The target is a putative pre-16S rRNA nuclease from Gemmataceae, and the sequence shown may be only one domain of it. Enzymes of this family help trim ribosomal RNA precursors.

Target sequence: MTLPARGRLLGIDPGTVRIGLAVCDPDRIIASPHGTYERRSPDADAAFFRQLMKAEQIVGFVVGLPISLNDTEGPKAKESREFAMWLTAETGLPVAFSDERFTSSYAEDSLIAAGVRRDKRKGKRDRIAAQFILQAFLDVK

The binder is a minibinder of 69 residues: two helices joined by a strongly acidic loop.

Starting binder sequence: SREEIEELIRRFRRALQDARRNFERQLREAEEDDDDDDDDPRAIPLVYGQLFERLMRRFREEYEEIMRQ

A model of the two together, with the target as the first chain:
Amino acid sequence: MTLPARGRLLGIDPGTVRIGLAVCDPDRIIASPHGTYERRSPDADAAFFRQLMKAEQIVGFVVGLPISLNDTEGPKAKESREFAMWLTAETGLPVAFSDERFTSSYAEDSLIAAGVRRDKRKGKRDRIAAQFILQAFLDVK
Amino acid sequence: SREEIEELIRRFRRALQDARRNFERQLREAEEDDDDDDDDPRAIPLVYGQLFERLMRRFREEYEEIMRQ
Repeated sequence: MTLPARGRLLGIDPGTVRIGLAVCDPDRIIASPHGTYERRSPDADAAFFRQLMKAEQIVGFVVGLPISLNDTEGPKAKESREFAMWLTAETGLPVAFSDERFTSSYAEDSLIAAGVRRDKRKGKRDRIAAQFILQAFLDVK
Repeated sequence: SREEIEELIRRFRRALQDARRNFERQLREAEEDDDDDDDDPRAIPLVYGQLFERLMRRFREEYEEIMRQ
């Protein structure tokens, strides 16, 4: 399945405990942080994403794909691909990947430029990382 | 052309309104959360400041491109 040409996308940073969320405008110009979801059970998580996609009128997802320049395809990339497959199965919506080799650098640079201390970024970092994952995807097109 | 500029303004106005709505929602949610959280209360406003600057930069770049034609 491929992403529709227009409409709102949900950017996802799929952490092991918490999932960072970002959304973009319908014209896909700018990504904003949206929130953080703490993982529960597969069924509860699926219900959450189905509710969110309707509430925000999401037409597709963008999931971060962590690839190390030196450690190529690690377990984290596999987990992200499995998450994306599960998400499509549960929501019926397409998922695209954002290459995190550039996005993780952008997220950290933005927080540093804004003056946010690393130890003070704990609770908001996930949704900000998702924002940069989504923005990087939007900027490629 | 005049129509291209009007469409540019419409697209960016919608993007700005959407980002502002999301910003206001996050500020309300932060006020409802316990202030004992370790998070820096300036983190979300600072990120949105960067986001708005990026949006304005994109607007100027697209405006200049249209005027070049």

No laboratory binding data stand behind this document; every structure and every outcome is computed.

The target site has three characters. One is greasy: I29 and I30 in a loop, with L111, A114 and I128 on helices. One is charged: basic K120, K124 and R127 on one side, acidic D25, D27 and D139 elsewhere. The third is a strand, A31 to H34, rich in polar groups and exposed backbone. Binder helix 1 runs along D25, D27, I29 and the strand. Helix 2 covers I30, the strand and the helical residues, while the acidic loop lies near the lysines. Each candidate below changes the incumbent, the best design so far.

## Candidate 1: V47T and L55I

Both changes fall on helix 2 of the binder. In the incumbent, V47 packs against target I128 and L55 against target I30.

Once V47T and L55I are made, the interaction with the target is predicted to be severely undermined, so the incumbent stays. The model gives no dependable placement for either new side chain. A likely factor is the polar hydroxyl that threonine brings to a greasy spot, but the pair was changed together and the blame can't be divided.

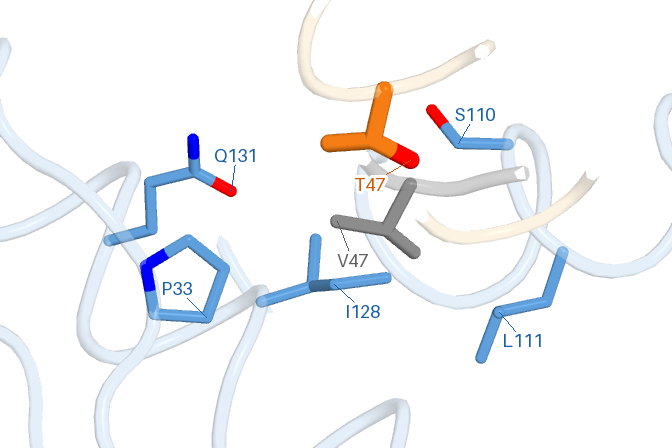
Close-up of V47T near target residues P33, L111 and I128, with the old side chain in gray, the new one in orange and the target in blue. Only one of the repeated predictions is pictured each time, with dashes for its possible hydrogen bonds; some don't hold up in repeat predictions, and the text doesn't count them.

## Candidate 2: N22A and D40E

N22 sits on helix 1 and hydrogen-bonds to target S32. D40, in the loop, packs on target K120 and pairs with it backbone to backbone.

It seems that N22A with D40E, when placed in the incumbent, is unfavorable to the predicted binding, and the pair is dropped. A22 only grazes S32, and binder Q26 loses its contacts with P33. E40 instead packs on K124 and forms a salt bridge with it. Alanine cannot replace asparagine's side-chain hydrogen bond, which may outweigh the new charge pair.

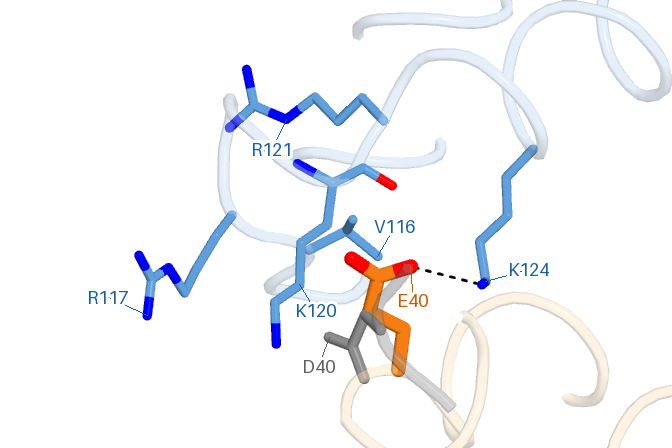
Close-up of D40E near target residues K120 and K124.

## Candidate 3: R11E and L55R

R11, on helix 1, packs on target D27 and I29. L55, on helix 2, again starts out against I30.

With R11E and L55R, the binder likely ranks far below the incumbent, which is kept. Neither new side chain can be placed with confidence. One plausible reason is charge: R11E sets an acid near acidic D27, while L55R brings a charge to a greasy contact. The two effects can't be separated.

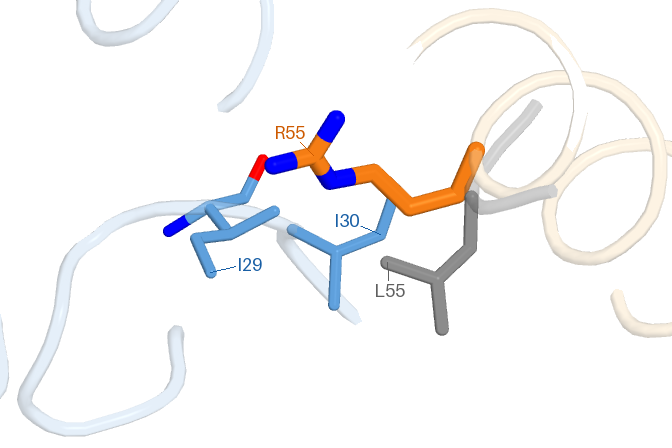
Close-up of L55R near target residues I29 and I30, with the variant laid onto the earlier design's pose.

## Candidate 4: A15V and L55N

A15 is a small helix 1 residue packed on target D25 and I29. L55 is changed once more, this time to a polar amide.

Once A15V and L55N are made, the interaction with the target is predicted to be badly undermined, and the incumbent carries on. The modelled pose is too uncertain to assign contacts to V15 or N55. Perhaps valine is too bulky for a close contact, or asparagine too polar for I30; this candidate can't say which matters more.

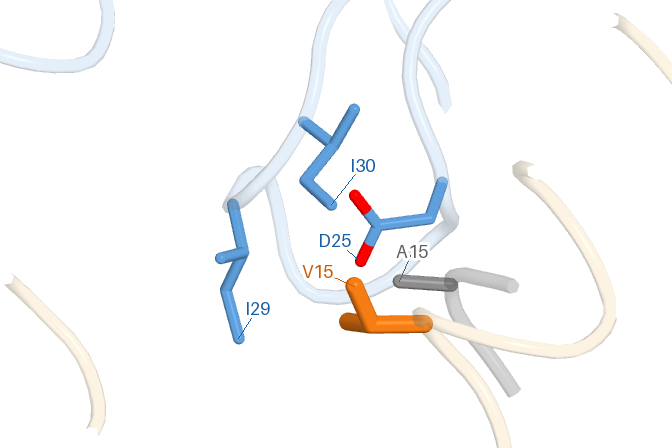
Close-up of A15V near target residues D25, I29 and I30.

## Candidate 5: D38L

This is a single change in the acidic loop. D38 makes only a glancing contact with target K120.

It seems that D38L, when placed in the incumbent, is unfavorable to the predicted binding, so D38 remains. L38 finds no lasting partner on the target. Nearby on helix 2, A43 loses its packing on V116 and I44 its packing on K124. Removing a negative charge from a loop that faces lysines is a probable cause, though the direct contact was slight to begin with.

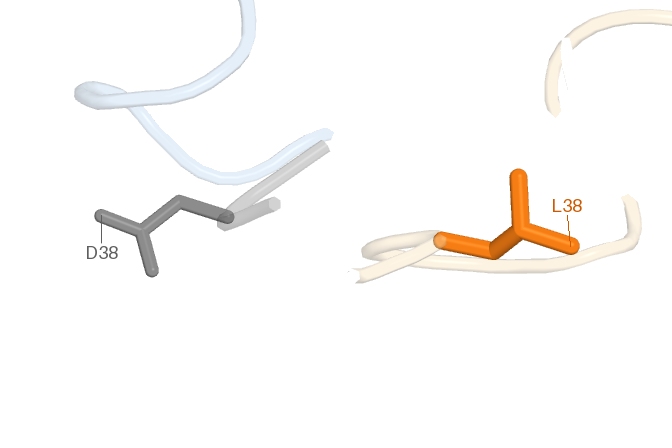
Close-up of D38L, with the old binder laid onto the new pose and no target residue near enough to draw.

## Candidate 6: V47H and L51W

Both positions are on helix 2. V47 packs on target I128, and L51 packs on I30 and S32.

With V47H and L51W, the binder likely ranks below the incumbent, which is retained. No trustworthy contacts emerge for H47 or W51. Both side chains are larger than the ones they replace, so crowding is a reasonable guess, but the two changes are not tested apart.

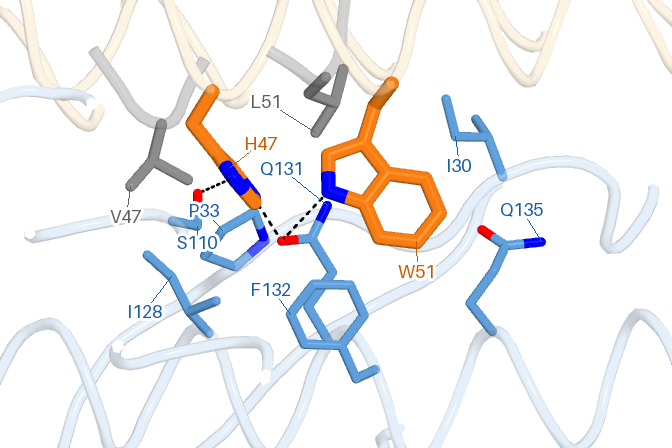
Close-up of V47H and L51W near target residues I30, P33 and I128.

## Candidate 7: A43L and L46Y

These helix 2 positions face the target's helical surface. A43 packs on V116 and K124, and L46 packs on A114.

Once A43L and L46Y are made, the interaction with the target is predicted to be strengthened, and the design carrying both becomes the incumbent. L43 now reaches L111 and A114 as well as V116 and K124, while Y46 spreads over S110, A113 and A114. Binder R21 gains a salt bridge with target E56. Some contacts disappear, including the N22 hydrogen bond to S32 and the D39 salt bridge with K124. The larger side chains probably help by covering more surface, but the gain belongs to the pair.

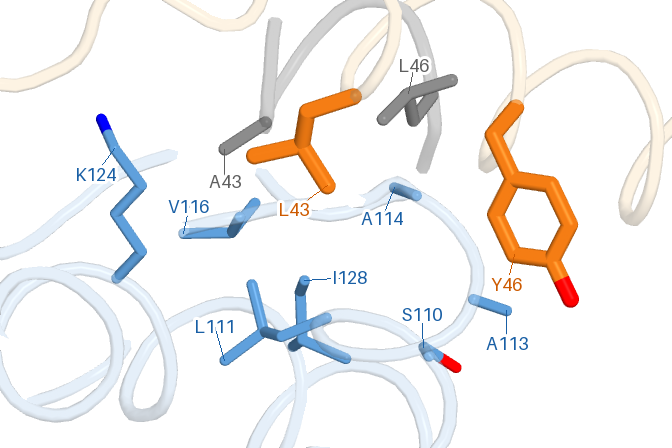
Close-up of A43L and L46Y near target residues S110, L111, A113, A114 and V116.

## Candidate 8: R14W and D38L

R14, on helix 1, forms a salt bridge with target D27, though it also lies near the like-charged R6. In the new incumbent, loop residue D38 has a salt bridge with K124.

It seems that R14W with D38L, when placed in the incumbent, is very unfavorable to the predicted binding; neither change is kept. W14 packs on P26, L38 has no stable contact, and L43 lets go of A114. The likely reason is electrostatic, since both changes discard a charge that was paired with an opposite one.

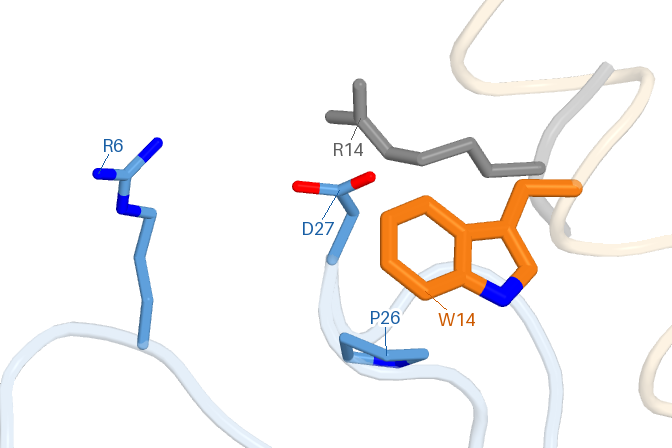
Close-up of R14W near target residues R6, P26 and D27.

## Candidate 9: A19F and R25H

Both changes are on helix 1. A19 merely brushes target S32. R25 packs on H34 and hydrogen-bonds both to that residue and to its backbone.

With A19F and R25H, the binder likely ranks alongside the incumbent, and without a gain the pair is not adopted. F19 lightly touches I30 and S32, and H25 has only a faint contact with H34. Elsewhere, binder E29 gains a salt bridge with R127 and Q26 hydrogen-bonds to the backbone of H34 instead of P33, while L43 loses L111 and A114. These gains and losses may roughly cancel.

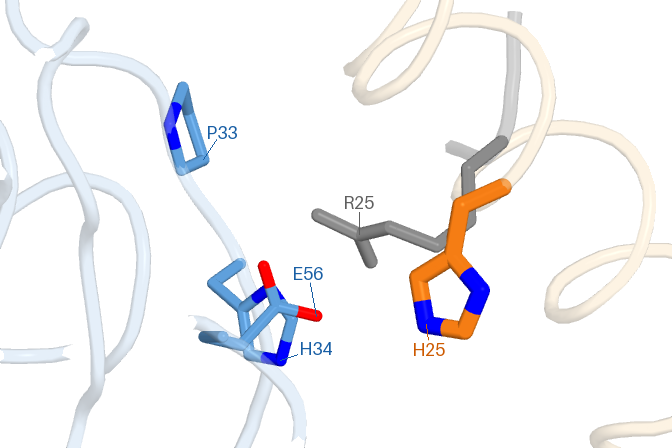
Close-up of R25H near target residues P33, H34 and E56.

## Candidate 10: R11N and Q26A

R11 packs on target D27 and I29. Q26, further along helix 1, packs on P33 and hydrogen-bonds to its backbone.

Once R11N and Q26A are made, the interaction with the target is predicted to be heavily undermined, and the incumbent holds its place. Neither replacement settles into a pose the model trusts. Both side chains are shorter, and alanine can't make the side-chain hydrogen bond of glutamine, so lost reach and polarity are plausible causes. The shares of each are unknown.

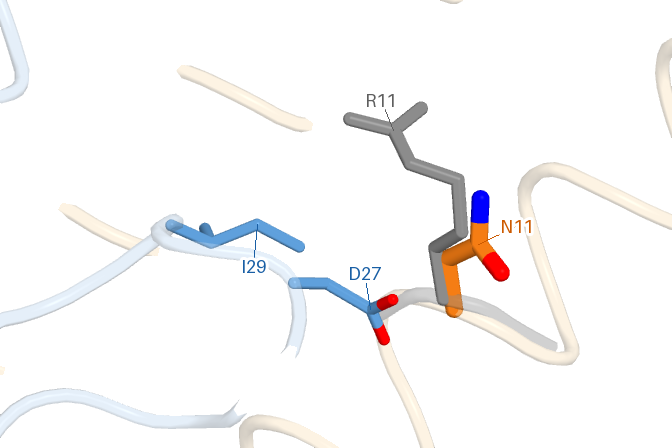
Close-up of R11N near target residues D27 and I29.

## Candidate 11: N22D and R25Q

N22 now packs on target S32, and R25 has its packing and hydrogen bonds at H34.

It seems that N22D with R25Q, when placed in the incumbent, is strongly unfavorable to the predicted binding, so both original residues stay. The new side chains have no reliable modelled contacts. The pair adds a negative charge and removes a positive one, which may upset the local charge balance, but which change does more harm is unresolved.

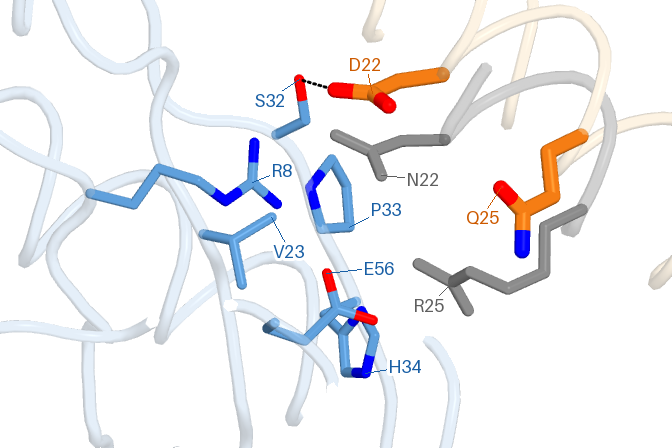
Close-up of N22D and R25Q near target residues S32, P33, H34 and E56.

## Candidate 12: R25K and L43N

R25 again begins at H34. L43, part of the incumbent since candidate 7, packs on L111, A114, V116 and K124.

With R25K and L43N, the binder likely ranks far below the incumbent, which is unchanged. K25 still hydrogen-bonds to H34 and adds a salt bridge with E56, but N43 keeps only A114 and V116. Y46 also loses S110. A smaller, polar side chain in a greasy contact is a likely weakness, although R25K may contribute.

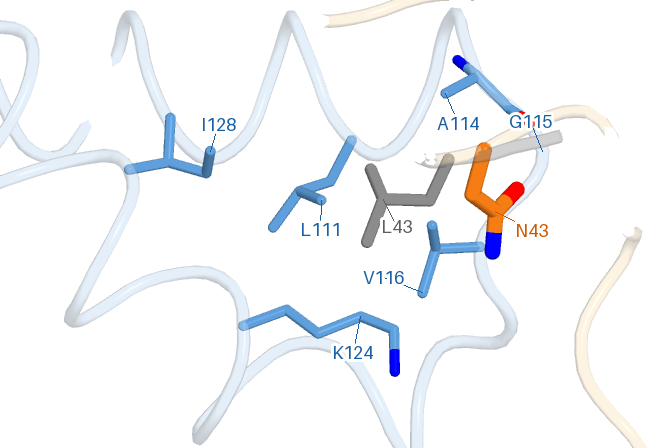
Close-up of L43N near target residues L111, A114, V116 and K124.

## Candidate 13: R11Y and D40E

R11 packs on target D27 and I29. In this incumbent, D40 packs on G115, and its side chain hydrogen-bonds to the backbone of V116.

Once R11Y and D40E are made, the interaction with the target is predicted to be undermined, and the incumbent stands. Y11 keeps D27 but not I29. E40 forms salt bridges with K124 and R127, and other loop acids gain contacts too. Extra charge pairing evidently doesn't rescue this candidate; the lost contact with I29 may be part of the cost.

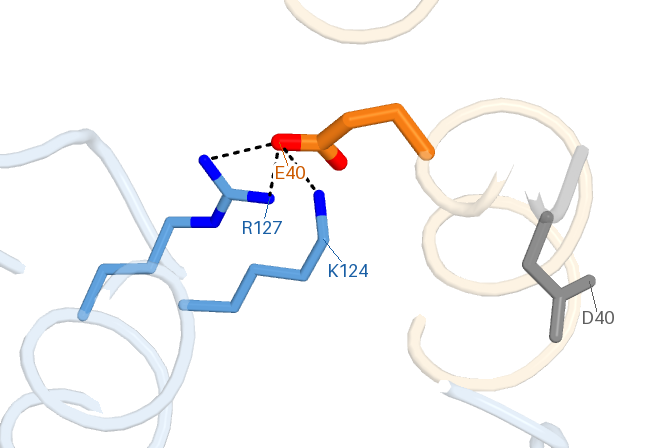
Close-up of D40E near target residues K124 and R127, with the old binder laid onto the new pose.

## Candidate 14: D37E

This single loop change keeps the charge and lengthens the side chain. D37 packs on target K120.

It seems that D37E, when placed in the incumbent, is inconsequential for the predicted binding, and it is not carried forward. E37 has a marginal contact with R117, while neighboring D38 takes up packing on K120. One acid apparently stands in for another.

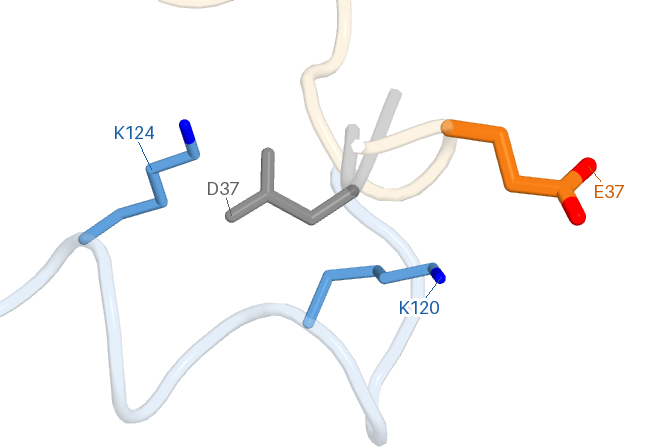
Close-up of D37E near target residues K120 and K124.

## Candidate 15: L51Q

L51, on helix 2, packs on target I30 and S32. Here it changes alone.

With L51Q, the binder likely ranks above the incumbent and takes its place. Q51 still packs on I30, and now hydrogen-bonds to S32 and to the backbone of A31. R21 loses its salt bridge with E56, and Q26 its hydrogen bond to P33. An amide can satisfy polar groups on the strand that leucine can't, which probably accounts for the gain.

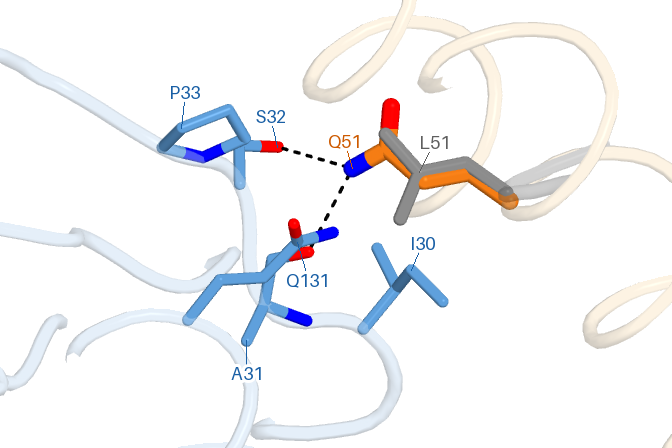
Close-up of L51Q near target residues I30, A31 and S32.

## Candidate 16: N22Q

N22 packs on target S32 and, in the current incumbent, hydrogen-bonds to the backbone of P33. Glutamine offers the same amide on a longer side chain.

Once N22Q is made, the interaction with the target is predicted to be drastically undermined, and N22 is kept. Q22 packs on V23 and S32 but loses the P33 hydrogen bond. D37 also gives up a salt bridge with K120, and L55 its packing on I30. The extra length seems to suit this spot poorly.

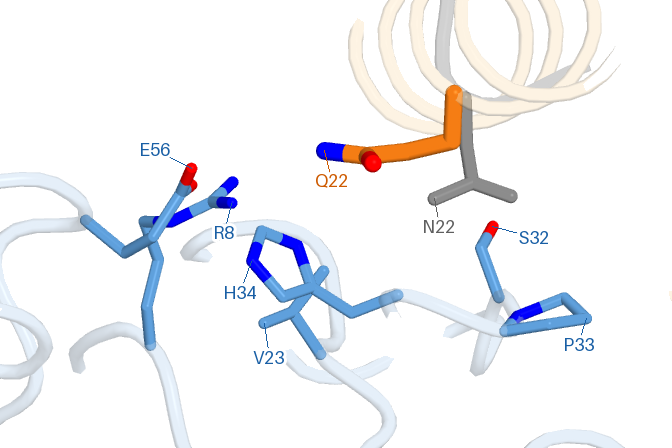
Close-up of N22Q near target residues V23, S32 and P33.

## Candidate 17: D34G and R58K

D34 is a loop residue with no steady contact on the target. R58, on helix 2, has a salt bridge with target D139.

It seems that D34G with R58K, when placed in the incumbent, is favorable to the predicted binding, so both changes are carried forward. G34 still touches nothing lasting, and K58 preserves the salt bridge. Binder Q26 regains its hydrogen bond to the backbone of P33. The contacts don't fully explain the improvement, nor show which change brings it.

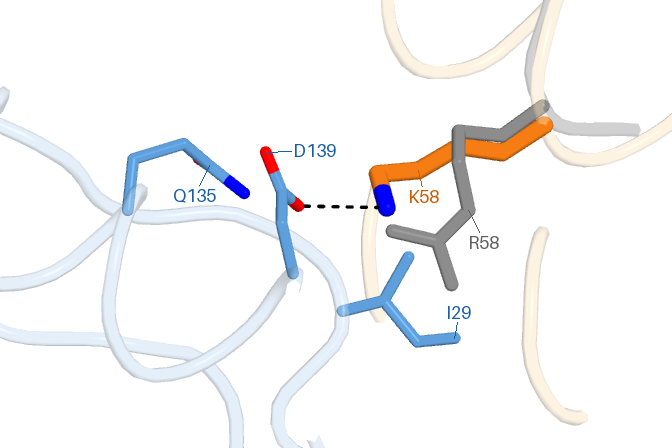
Close-up of R58K near target residues I29, Q135 and D139.

## Candidate 18: Q50R

Q50 is on helix 2 but has no steady contact with the target.

With Q50R, the binder likely ranks below the incumbent, and Q50 stays. R50 finds no target partner either, and L55 loses its packing on I30. The contacts offer no clear reason for that shift.

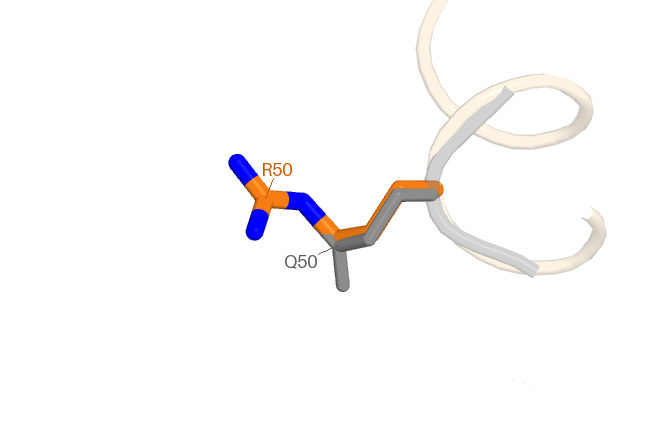
Close-up of Q50R, with no target residue near enough to draw.

## The best design

The overall best is the design reached with candidate 17. It carries A43L, L46Y, L51Q, D34G and R58K, and is predicted to rank far above the starting binder.

Final binder sequence: SREEIEELIRRFRRALQDARRNFERQLREAEEDGDDDDDDPRLIPYVYGQQFERLMRKFREEYEEIMRQ

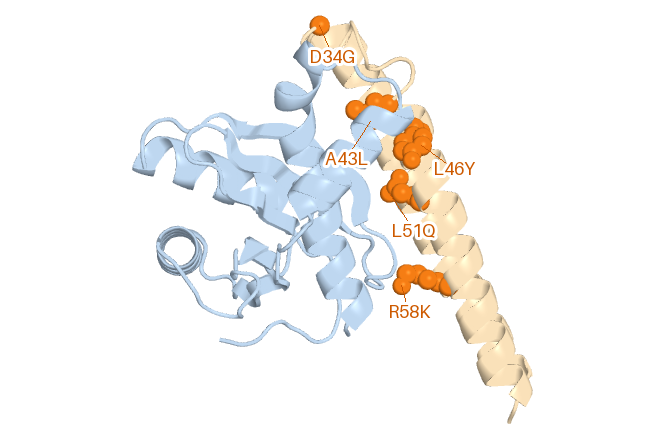
The whole final complex, with the target in pale blue, the binder in pale orange and the side chains that differ from the start as orange spheres.

## What this target wants from a binder

On helix 2, the predictions favor large side chains against the target's helical surface: leucine at 43 and tyrosine at 46, which succeed as a pair. Keep leucine at 55, facing I30, and valine at 47. Every replacement tried at either position fares worse, though always alongside another change. At 51, the predictions favor glutamine, which combines packing on I30 with hydrogen bonds to the strand; this is the best isolated gain. At 58, a basic residue facing D139 is suitable, as both arginine and lysine make that salt bridge.

On helix 1, asparagine at 22 looks finely matched to S32 and P33. Glutamine fails there on its own, and alanine and aspartate fail in pairs. Arginine at 11, beside D27 and I29, is also worth keeping, as is a small residue at 15, though both lessons come from paired changes. Arginine at 14 can pair with D27. Arginine at 25 has rich contacts with H34, yet the histidine candidate holds level, so its importance remains open.

In the loop, keep acids near the lysines, especially at 38, where leucine alone is unfavorable. The exact acid matters little at 37. At 40, both glutamate candidates fall short despite new salt bridges, so more charge pairing is no guarantee of better predicted binding.

Avoid polar or charged replacements where the binder meets I30 through L55, and avoid judging a change only by the contacts it gains. Q50R is a reminder that even a residue without a steady target contact can affect the prediction.